# Mutating a minibinder against an HTH LytTR-type domain

The target is an HTH LytTR-type domain-containing protein from Salinivirgaceae.

Target sequence: MAKDNKLGSLKMRCEYNQISVPFETIMYIESNKEYVTVHTPREKIVCNTPLRLLLYELPQNLFIQTHRNYVVAISQIEALEPSRITLINKEKVPLSKSFRKPLIDTLMEMGVIDRGF

Starting binder sequence: QLSLASRSLVNYAIIAAMMAMAGKSAEEIRKEARRRGLLSKDFKKHAKKFDKMSDEKFEALIEKAKTTTAEEQDELLKFLEELLQ

Backbone model:
Amino acid sequence: MAKDNKLGSLKMRCEYNQISVPFETIMYIESNKEYVTVHTPREKIVCNTPLRLLLYELPQNLFIQTHRNYVVAISQIEALEPSRITLINKEKVPLSKSFRKPLIDTLMEMGVIDRGF
Amino acid sequence: QLSLASRSLVNYAIIAAMMAMAGKSAEEIRKEARRRGLLSKDFKKHAKKFDKMSDEKFEALIEKAKTTTAEEQDELLKFLEELLQ
């Protein structure tokens, strides 16, 4: 049997097409009203779908919500600051107050960060 | 149900697989895991152990994690524990 990548892809229906984006290429997803922008190193993919629907498709062990309008790949997080997250490519995404404690609690439960963080 | 140390180990492997699939080398992956201020003490301990293993074993870890579903995490954990003996 060929060795298949089973980490998967984000599948989205976008106007006239179904688009599949491998999870490993997603740095973060940004929401703007009725559409999302999926940020990858090679391109920005815009899709007319609400973020809340994509949350069902995003594995919780790979992605975490930082803000009502932002979800980030855990593998891409370099640093947590009080109101923002720095990614390994040095981009910054917001970390809102209402999401900070749930995010920290989740990362602690995953064993990714320490309790004193 | 898994212990915190076990969850940390599994998540290290999955994060490493994500990086490898994004094109990072084994050296880059192990260096990034050591460098990140995000990492827990358990995570850093695992990264230190993996940094000392042979490139062949580390690549085997990456390949196993890339082919493991969320439902197969117990299998991944067993594989990782044997690698670390």
């Amino acid at each position: 049997m060929a060795k298949d990548n089973k980490l998967g892809s984000l599948k989205m229906r976008c106007e006239y097409n179904q688009i599949s984006v491998p999870f490993e290429t997603i740095m973060y997803i940004e929401s703007n009203k009725e559409y999302v922008t999926v940020h990858t190193p090679r391109e920005k993919i815009v899709c007319n779908t609400p973020l809340r629907l994509l949350l069902y498709e995003l594995p919780q062990n790979l992605f975490i919500q930082t803000h009502r309008n932002y979800v980030v790949a855990i593998s891409q997080i370099e640093a947590l600051e009080p109101s923002r997250i720095t990614l390994i490519n040095k981009e910054k995404v917001p970390l809102s107050k209402s999401f900070r404690k749930p995010l920290i609690d989740t990362l602690m439960e995953m064993g990714v960060i320490d309790r004193g963080f | 149900q898994l212990s915190l140390a076990s969850r940390s180990l599994v998540n290290y492997a999955i994060i490493a697989a994500m990086m490898a699939m994004a094109g990072k080398s084994a050296e880059e992956i192990r260096k990034e895991a050591r460098r990140r201020g995000l990492l827990s003490k358990d995570f850093k301990k695992h990264a230190k152990k993996f940094d000392k293993m042979s490139d062949e074993k580390f690549e085997a870890l990456i390949e196993k994690a890339k082919t493991t579903t969320a439902e197969e995490q117990d299998e991944l954990l067993k594989f990782l524990e044997e690698l670390l003996q």

All structures and outcomes here are computed predictions, and none has been confirmed by experiment.

## Round 1: K41N and K66D

Binder K41, in helix 3, touches target D114 and hydrogen-bonds to it through the main chain. Binder K66, in helix 4, shares a backbone hydrogen bond with target K6. The K41N/K66D variant's predicted affinity decreases sharply, so the starting design remains the running best. No reliable binding mode emerges. Losing positive charge near acidic target residues may hurt, but either mutation could be responsible.

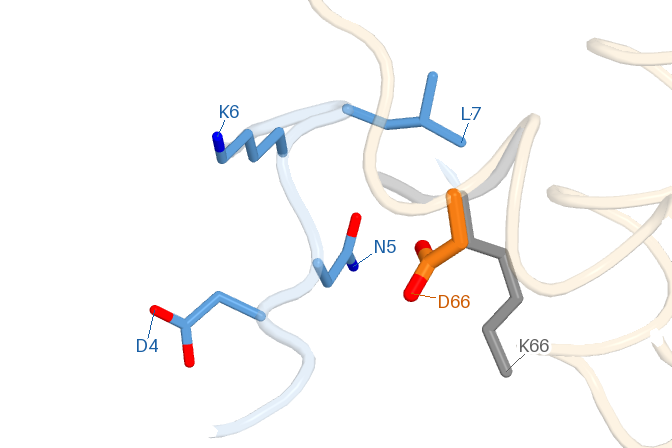
K66D laid onto the earlier pose, with the old side chain gray, the new one orange and target D4, N5, K6 and L7 blue. In every panel, a dashed line is a polar contact in that particular model; a bond that most other predictions lack is treated as absent in the text.

## Round 2: A22D, R30K and L39K

Binder A22, in helix 1, grazes target E24. In helix 2, R30 has no stable contact and L39 brushes target V112, I113 and D114. With A22D, R30K and L39K introduced, predicted affinity falls steeply, and all three are dropped. The binder's placement becomes uncertain. Aspartate beside a glutamate and lysine beside nonpolar residues are both plausible causes.

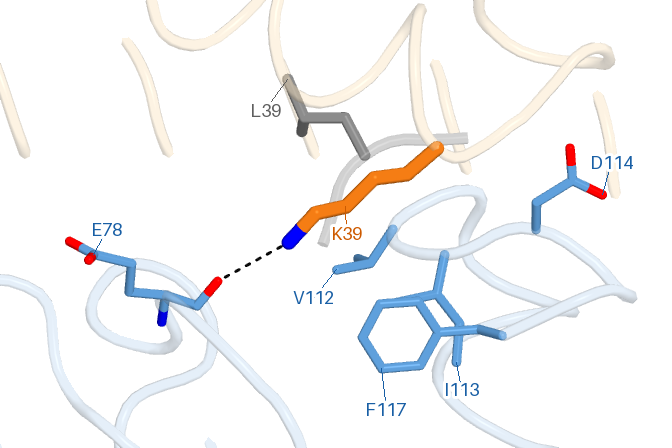
L39K with target E78, V112, I113, D114 and F117.

## Round 3: S40T and A65P

Binder S40, in a loop, hydrogen-bonds to the backbone of target G111 and rests against I113. Binder A65, in helix 4, just reaches target L7. With S40T and A65P, the binder is predicted to bind far less tightly, and neither is kept. No dependable complex forms in the prediction. Proline may disrupt the helix, or threonine may crowd the loop.

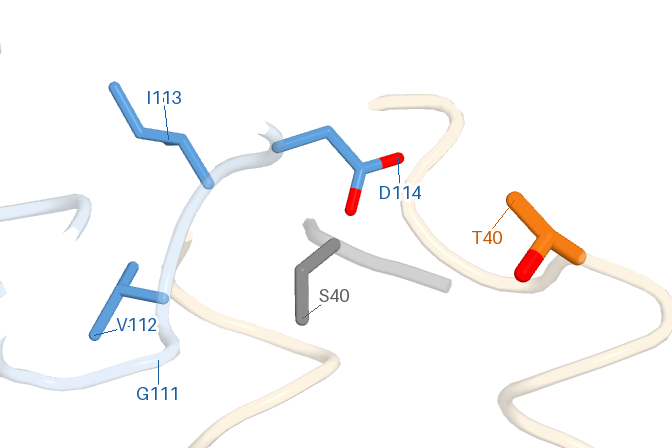
S40T laid onto the earlier pose, with target G111 through D114.

## Round 4: S8A and F43Q

Binder S8, in helix 1, touches target G111 and hydrogen-bonds to its backbone, while binder F43, in helix 3, lies against target V112. The modelled grip of the S8A/F43Q variant loosens greatly, and it is discarded. Its position on the target is unresolved. The loss of a bonding hydroxyl, a nonpolar ring or both probably accounts for this.

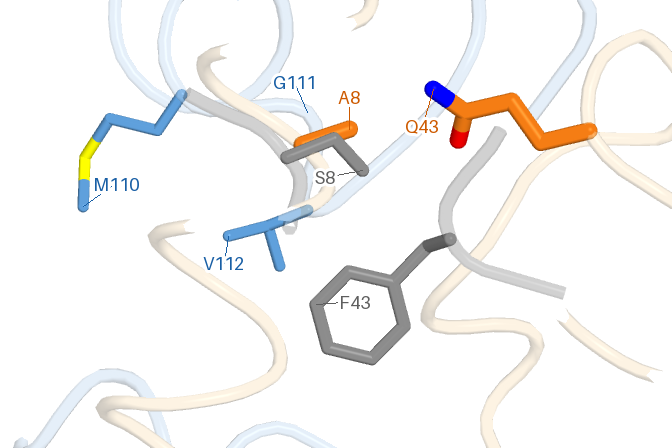
S8A and F43Q with target M110, G111 and V112.

## Round 5: Y12L and L38F

Binder Y12, in helix 1, has no lasting target contact, and L38, in helix 2, only skims target F117. The Y12L/L38F variant's predicted affinity increases greatly, making it the running best. Neither new side chain adds a contact, although binder L39 now rests against target F117. The benefit may be indirect, through the way the helices settle, and cannot be assigned to one mutation.

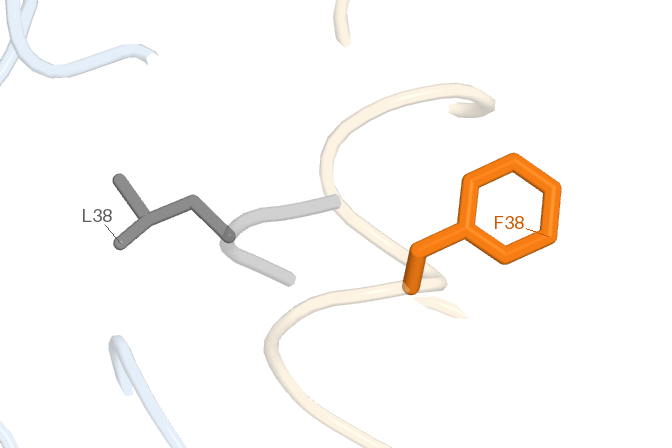
L38F, with the old binder laid onto the new pose and no target residue near enough to draw.

## Round 6: R7F

Binder R7, in helix 1, hydrogen-bonds to the backbone of target E109. With R7F introduced, computed affinity falls sharply, so arginine stays. Phenylalanine finds no stable contact. Binder S8 also loses target G111 and binder M18 loses target L7, though binder F43 gains G111. The ring cannot donate arginine's hydrogen bond, which may help position the whole helix.

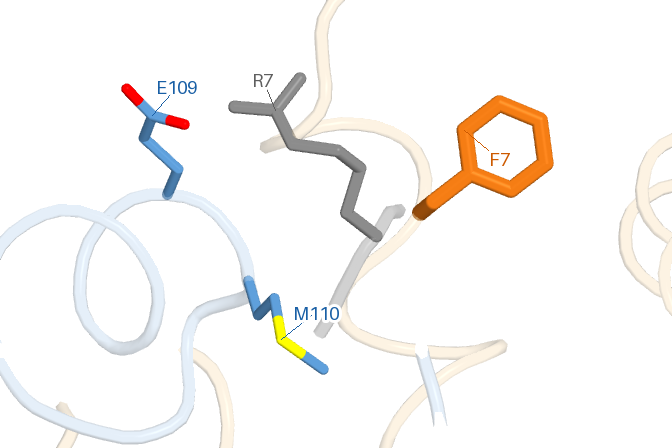
R7F with target E109 and M110.

## Round 7: L39E

In the running best, L39 lies against target F117 and shares a backbone hydrogen bond with target D114. With L39E, the binder is expected to bind much less tightly, and the mutation is rejected. No trustworthy binding mode remains. Together with the earlier lysine variant, this suggests that the largely nonpolar site suits neither charge.

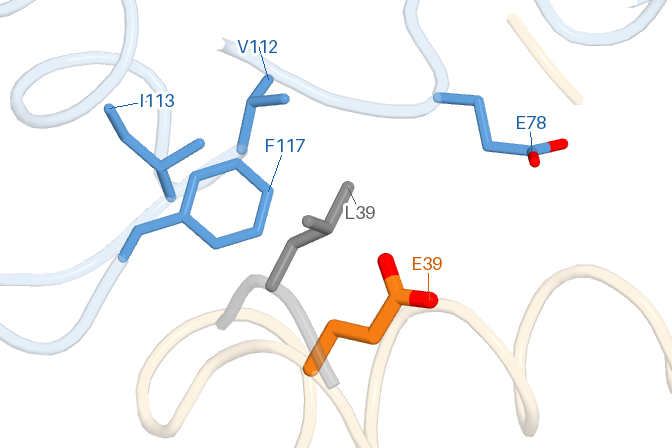
L39E with target E78, V112, I113 and F117.

## Round 8: M21Y and R35Y

Binder M21, in helix 1, contacts target N5, L7 and E24, and binder R35, in helix 2, leans on target E78. The predicted grip of the M21Y/R35Y variant loosens greatly, and both mutations are dropped. The binder cannot be placed reliably. A rigid ring may not fit where methionine does, or target E78 may miss its positive neighbor.

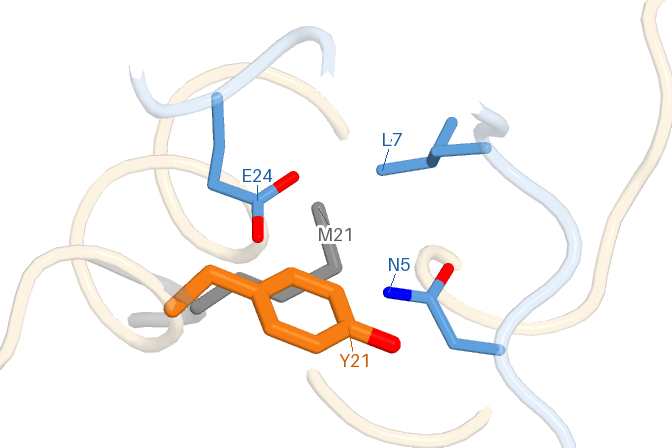
M21Y laid onto the earlier pose, with target N5, L7 and E24.

## Round 9: M21D and S40K

Binder M21 touches target N5, L7 and E24, while binder S40 bonds to target G111 and touches I113. The M21D/S40K variant's computed affinity decreases steeply, leaving the running best unchanged. The complex has no well-defined arrangement. Aspartate could repel target E24, and lysine could be too long for serine's place against the target backbone.

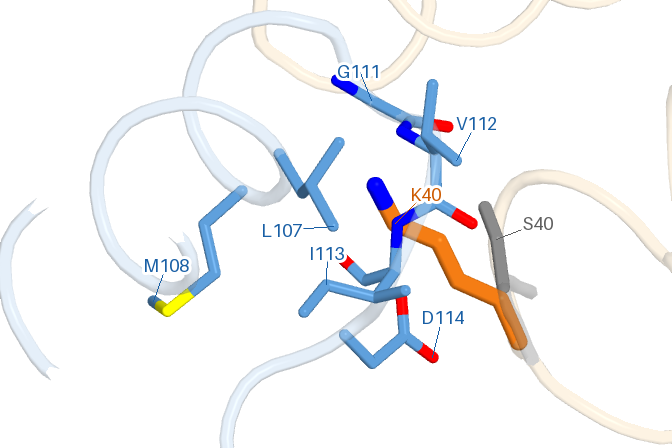
S40K laid onto the earlier pose, with target L107, M108 and G111 through D114.

## Round 10: R35N

Binder R35 rests against target E78. With R35N introduced, predicted affinity falls, and arginine is retained. Asparagine makes no persistent contact. Binder R36 and F38 gain contacts with target I77, and F38 with E78, but binder L39 loses target D114 and F117. A long, positive side chain probably suits the acidic neighbor better.

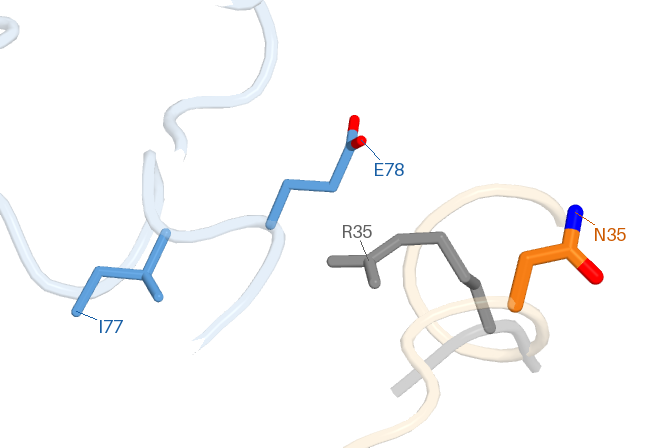
R35N with target I77 and E78.

## Round 11: R7G

Binder R7 donates a hydrogen bond to the backbone of target E109. With R7G, the binder is predicted to bind far less tightly, and the mutation is discarded. Glycine only grazes target M110, and binder S8 again loses its bond to target G111. Since a large ring and no side chain both fare badly, arginine's hydrogen bond is probably what matters.

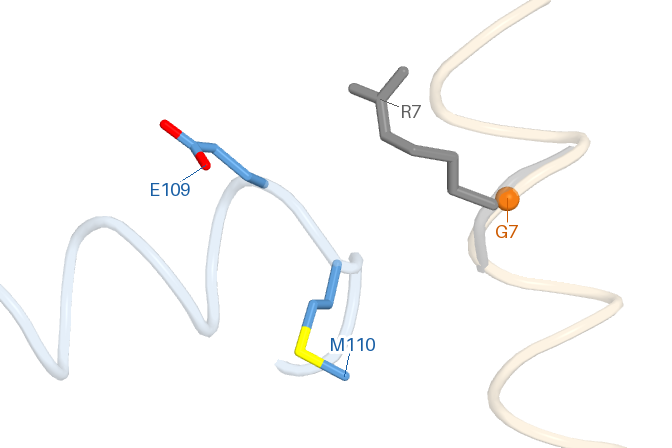
R7G with target E109 and M110.

## Round 12: L4F and E63D

Binder L4, in helix 1, sits against target E109 and G111. Binder E63, in helix 4, has no regular contact. The modelled grip of the L4F/E63D variant loosens, so neither mutation carries forward. Phenylalanine keeps leucine's partners, aspartate gains none, and binder F43 picks up target G111. These contacts do not explain the decline.

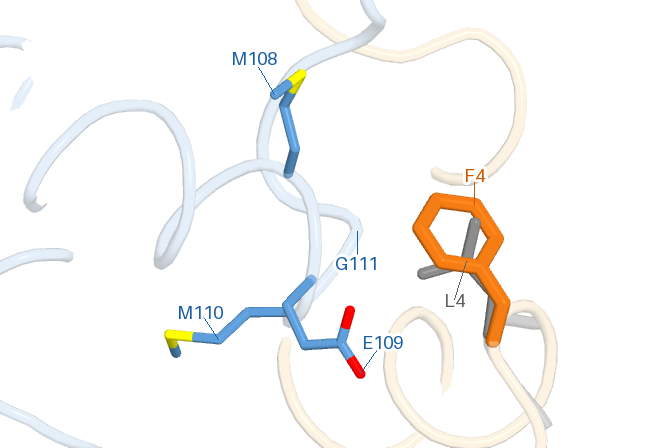
L4F with target M108 through G111.

## Round 13: R7K and S40T

Binder R7 and S40 hydrogen-bond to the target backbone at E109 and G111, respectively. The R7K/S40T variant's predicted affinity decreases, and it is set aside. Lysine merely brushes target E109 and M110, while threonine lies against target V112, I113 and D114. Both hydrogen bonds disappear, suggesting that these sites depend on geometry as well as charge or a hydroxyl.

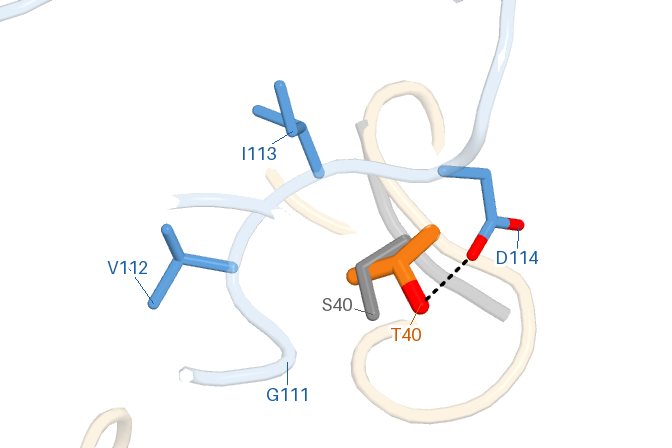
S40T with target G111 through D114.

## Round 14: L39F

Binder L39 touches target F117 and pairs its backbone with that of target D114. With L39F, the binder is predicted to bind more tightly and becomes the running best. Phenylalanine keeps both interactions. New hydrogen bonds reach the target backbone, from binder R35 to I77 and from binder R36 to I74 and I77. The larger nonpolar side chain may seat helix 2 better.

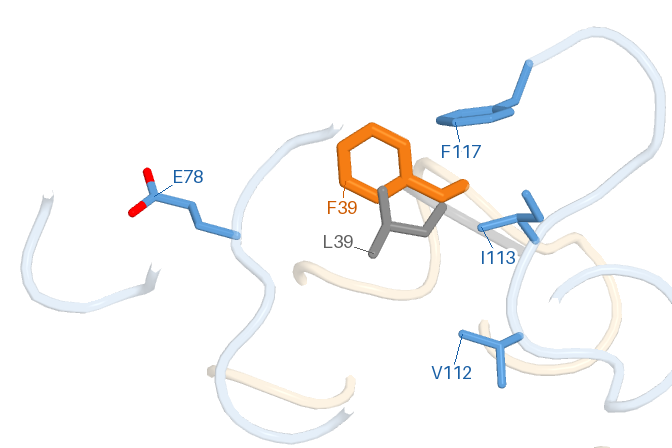
L39F with target E78, V112, I113 and F117.

## Round 15: M18I, M19Y and D42E

Binder M18, in helix 1, contacts target L7, E24 and L62. Binder M19 beside it and D42 in helix 3 have no stable contacts. With M18I, M19Y and D42E introduced, computed affinity rises, giving a new running best. Isoleucine touches target L7, E24 and S75, and tyrosine rests on S75 and hydrogen-bonds to its backbone. Binder E42 stays unengaged, while S8 and R35 lose hydrogen bonds. The contacts at target S75 may help, but no mutation is isolated.

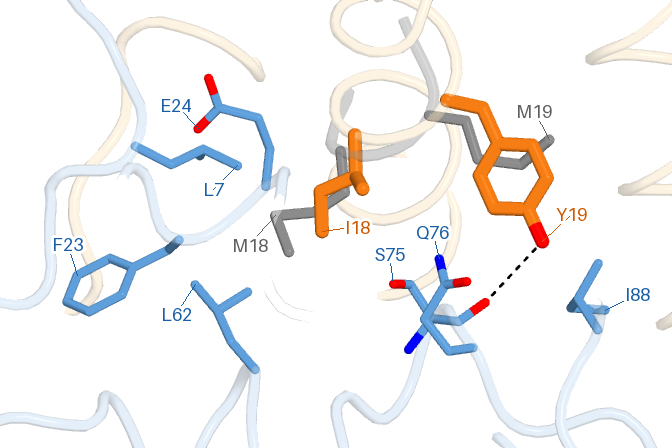
M18I and M19Y with target residues including L7, E24, L62 and S75.

## Round 16: Y19M, S25T and A60Q

Binder Y19 touches and bonds to target S75, whereas binder S25, in a loop, and A60, in helix 4, have no lasting contacts. The predicted grip of the Y19M/S25T/A60Q variant neither tightens nor loosens appreciably, and the running best stands. None of the new residues engages the target, but binder R35 regains a bond to the backbone of target E78. Tyrosine's bond therefore seems dispensable, or its loss is offset.

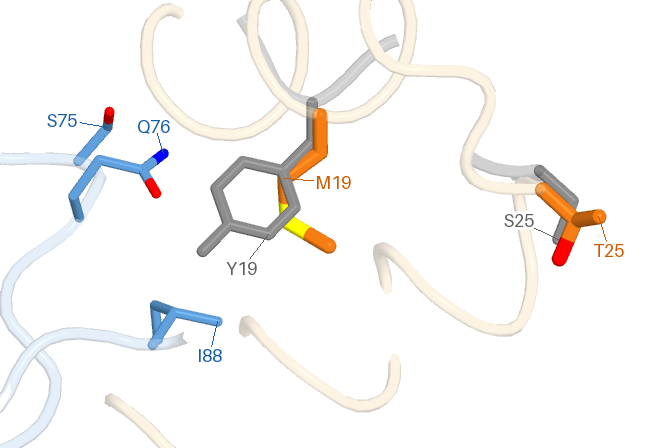
Y19M and S25T with target S75, Q76 and I88.

## Round 17: I18A

Binder I18 lies against target L7, E24 and S75. The I18A variant's predicted affinity is roughly maintained, and the running best keeps isoleucine. Alanine reaches only target S75, and the binder shifts. Binder Y19 now bonds to target E78 and touches I88, while binder E32 approaches the like-charged E78. The new contacts may balance the losses.

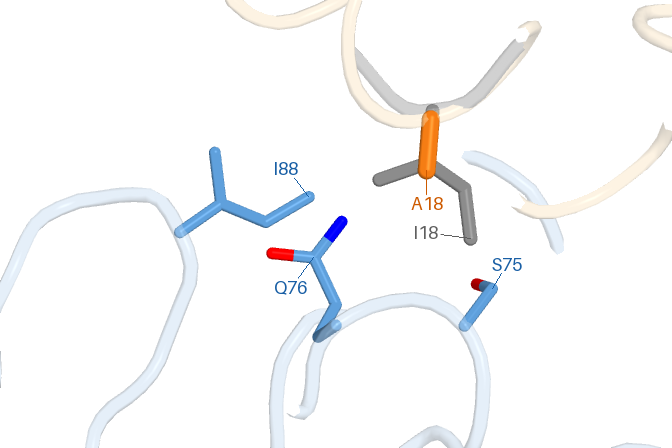
I18A, with the old binder laid onto the new pose, beside target S75, Q76 and I88.

## Round 18: I18M, Y19K and A22G

Binder I18 touches target L7, E24 and S75, binder Y19 bonds to S75, and binder A22 has no stable contact. With I18M, Y19K and A22G introduced, predicted affinity falls sharply, and none is kept. Methionine contacts target F23, E24, L62 and S75, and lysine touches S75 without bonding. Earlier running bests tolerate methionine here, so the added charge or a helix weakened by glycine is the likelier cause.

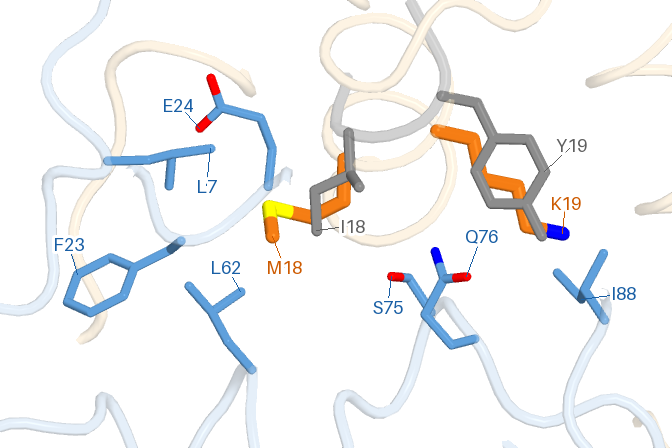
I18M and Y19K with target residues including F23, E24, L62 and S75.

## The design with Y12L, M18I, M19Y, L38F, L39F and D42E

The best design overall comes from round 15 and is predicted to bind far better than the starting design, with a confidently modelled interface.

Final binder sequence: QLSLASRSLVNLAIIAAIYAMAGKSAEEIRKEARRRGFFSKEFKKHAKKFDKMSDEKFEALIEKAKTTTAEEQDELLKFLEELLQ

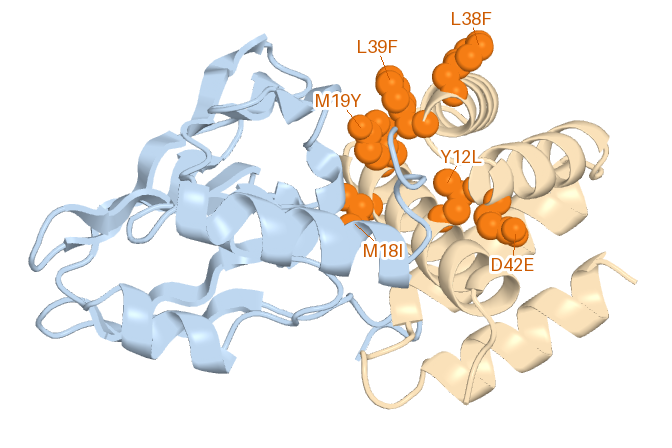
The final complex, with the target pale blue, the binder pale orange and side chains that differ from the start as orange spheres.

The predictions favor hydrogen bonds to the target's backbone: binder R7 to E109, N11 to M110, R36 to S75 and S40 to G111. Arginine at position 7 has the clearest support. Serine at 40 is changed only alongside other residues, and N11 and R36 are never varied. The binder's own backbone bonds to target D114 from positions 39 and 41, and to target L7 from position 66.

Around these bonds, the predictions favor a large nonpolar residue at binder position 39, with phenylalanine ahead of leucine, along with arginine at 35 and the L12/F38 pair. On less direct evidence, binder M21 suits target L7 and E24, and binder F43 suits target G111 and V112. Binder positions 18 and 19 appear more tolerant, accepting isoleucine or alanine and tyrosine or methionine, respectively.

The predictions argue against replacing binder R7, shortening R35 or putting a charge at position 39. Charges at binder positions 19, 21, 22 and 40, removal of the lysines at 41 and 66, and proline or glycine within the helices are also suspect, although that evidence comes mostly from combined mutations.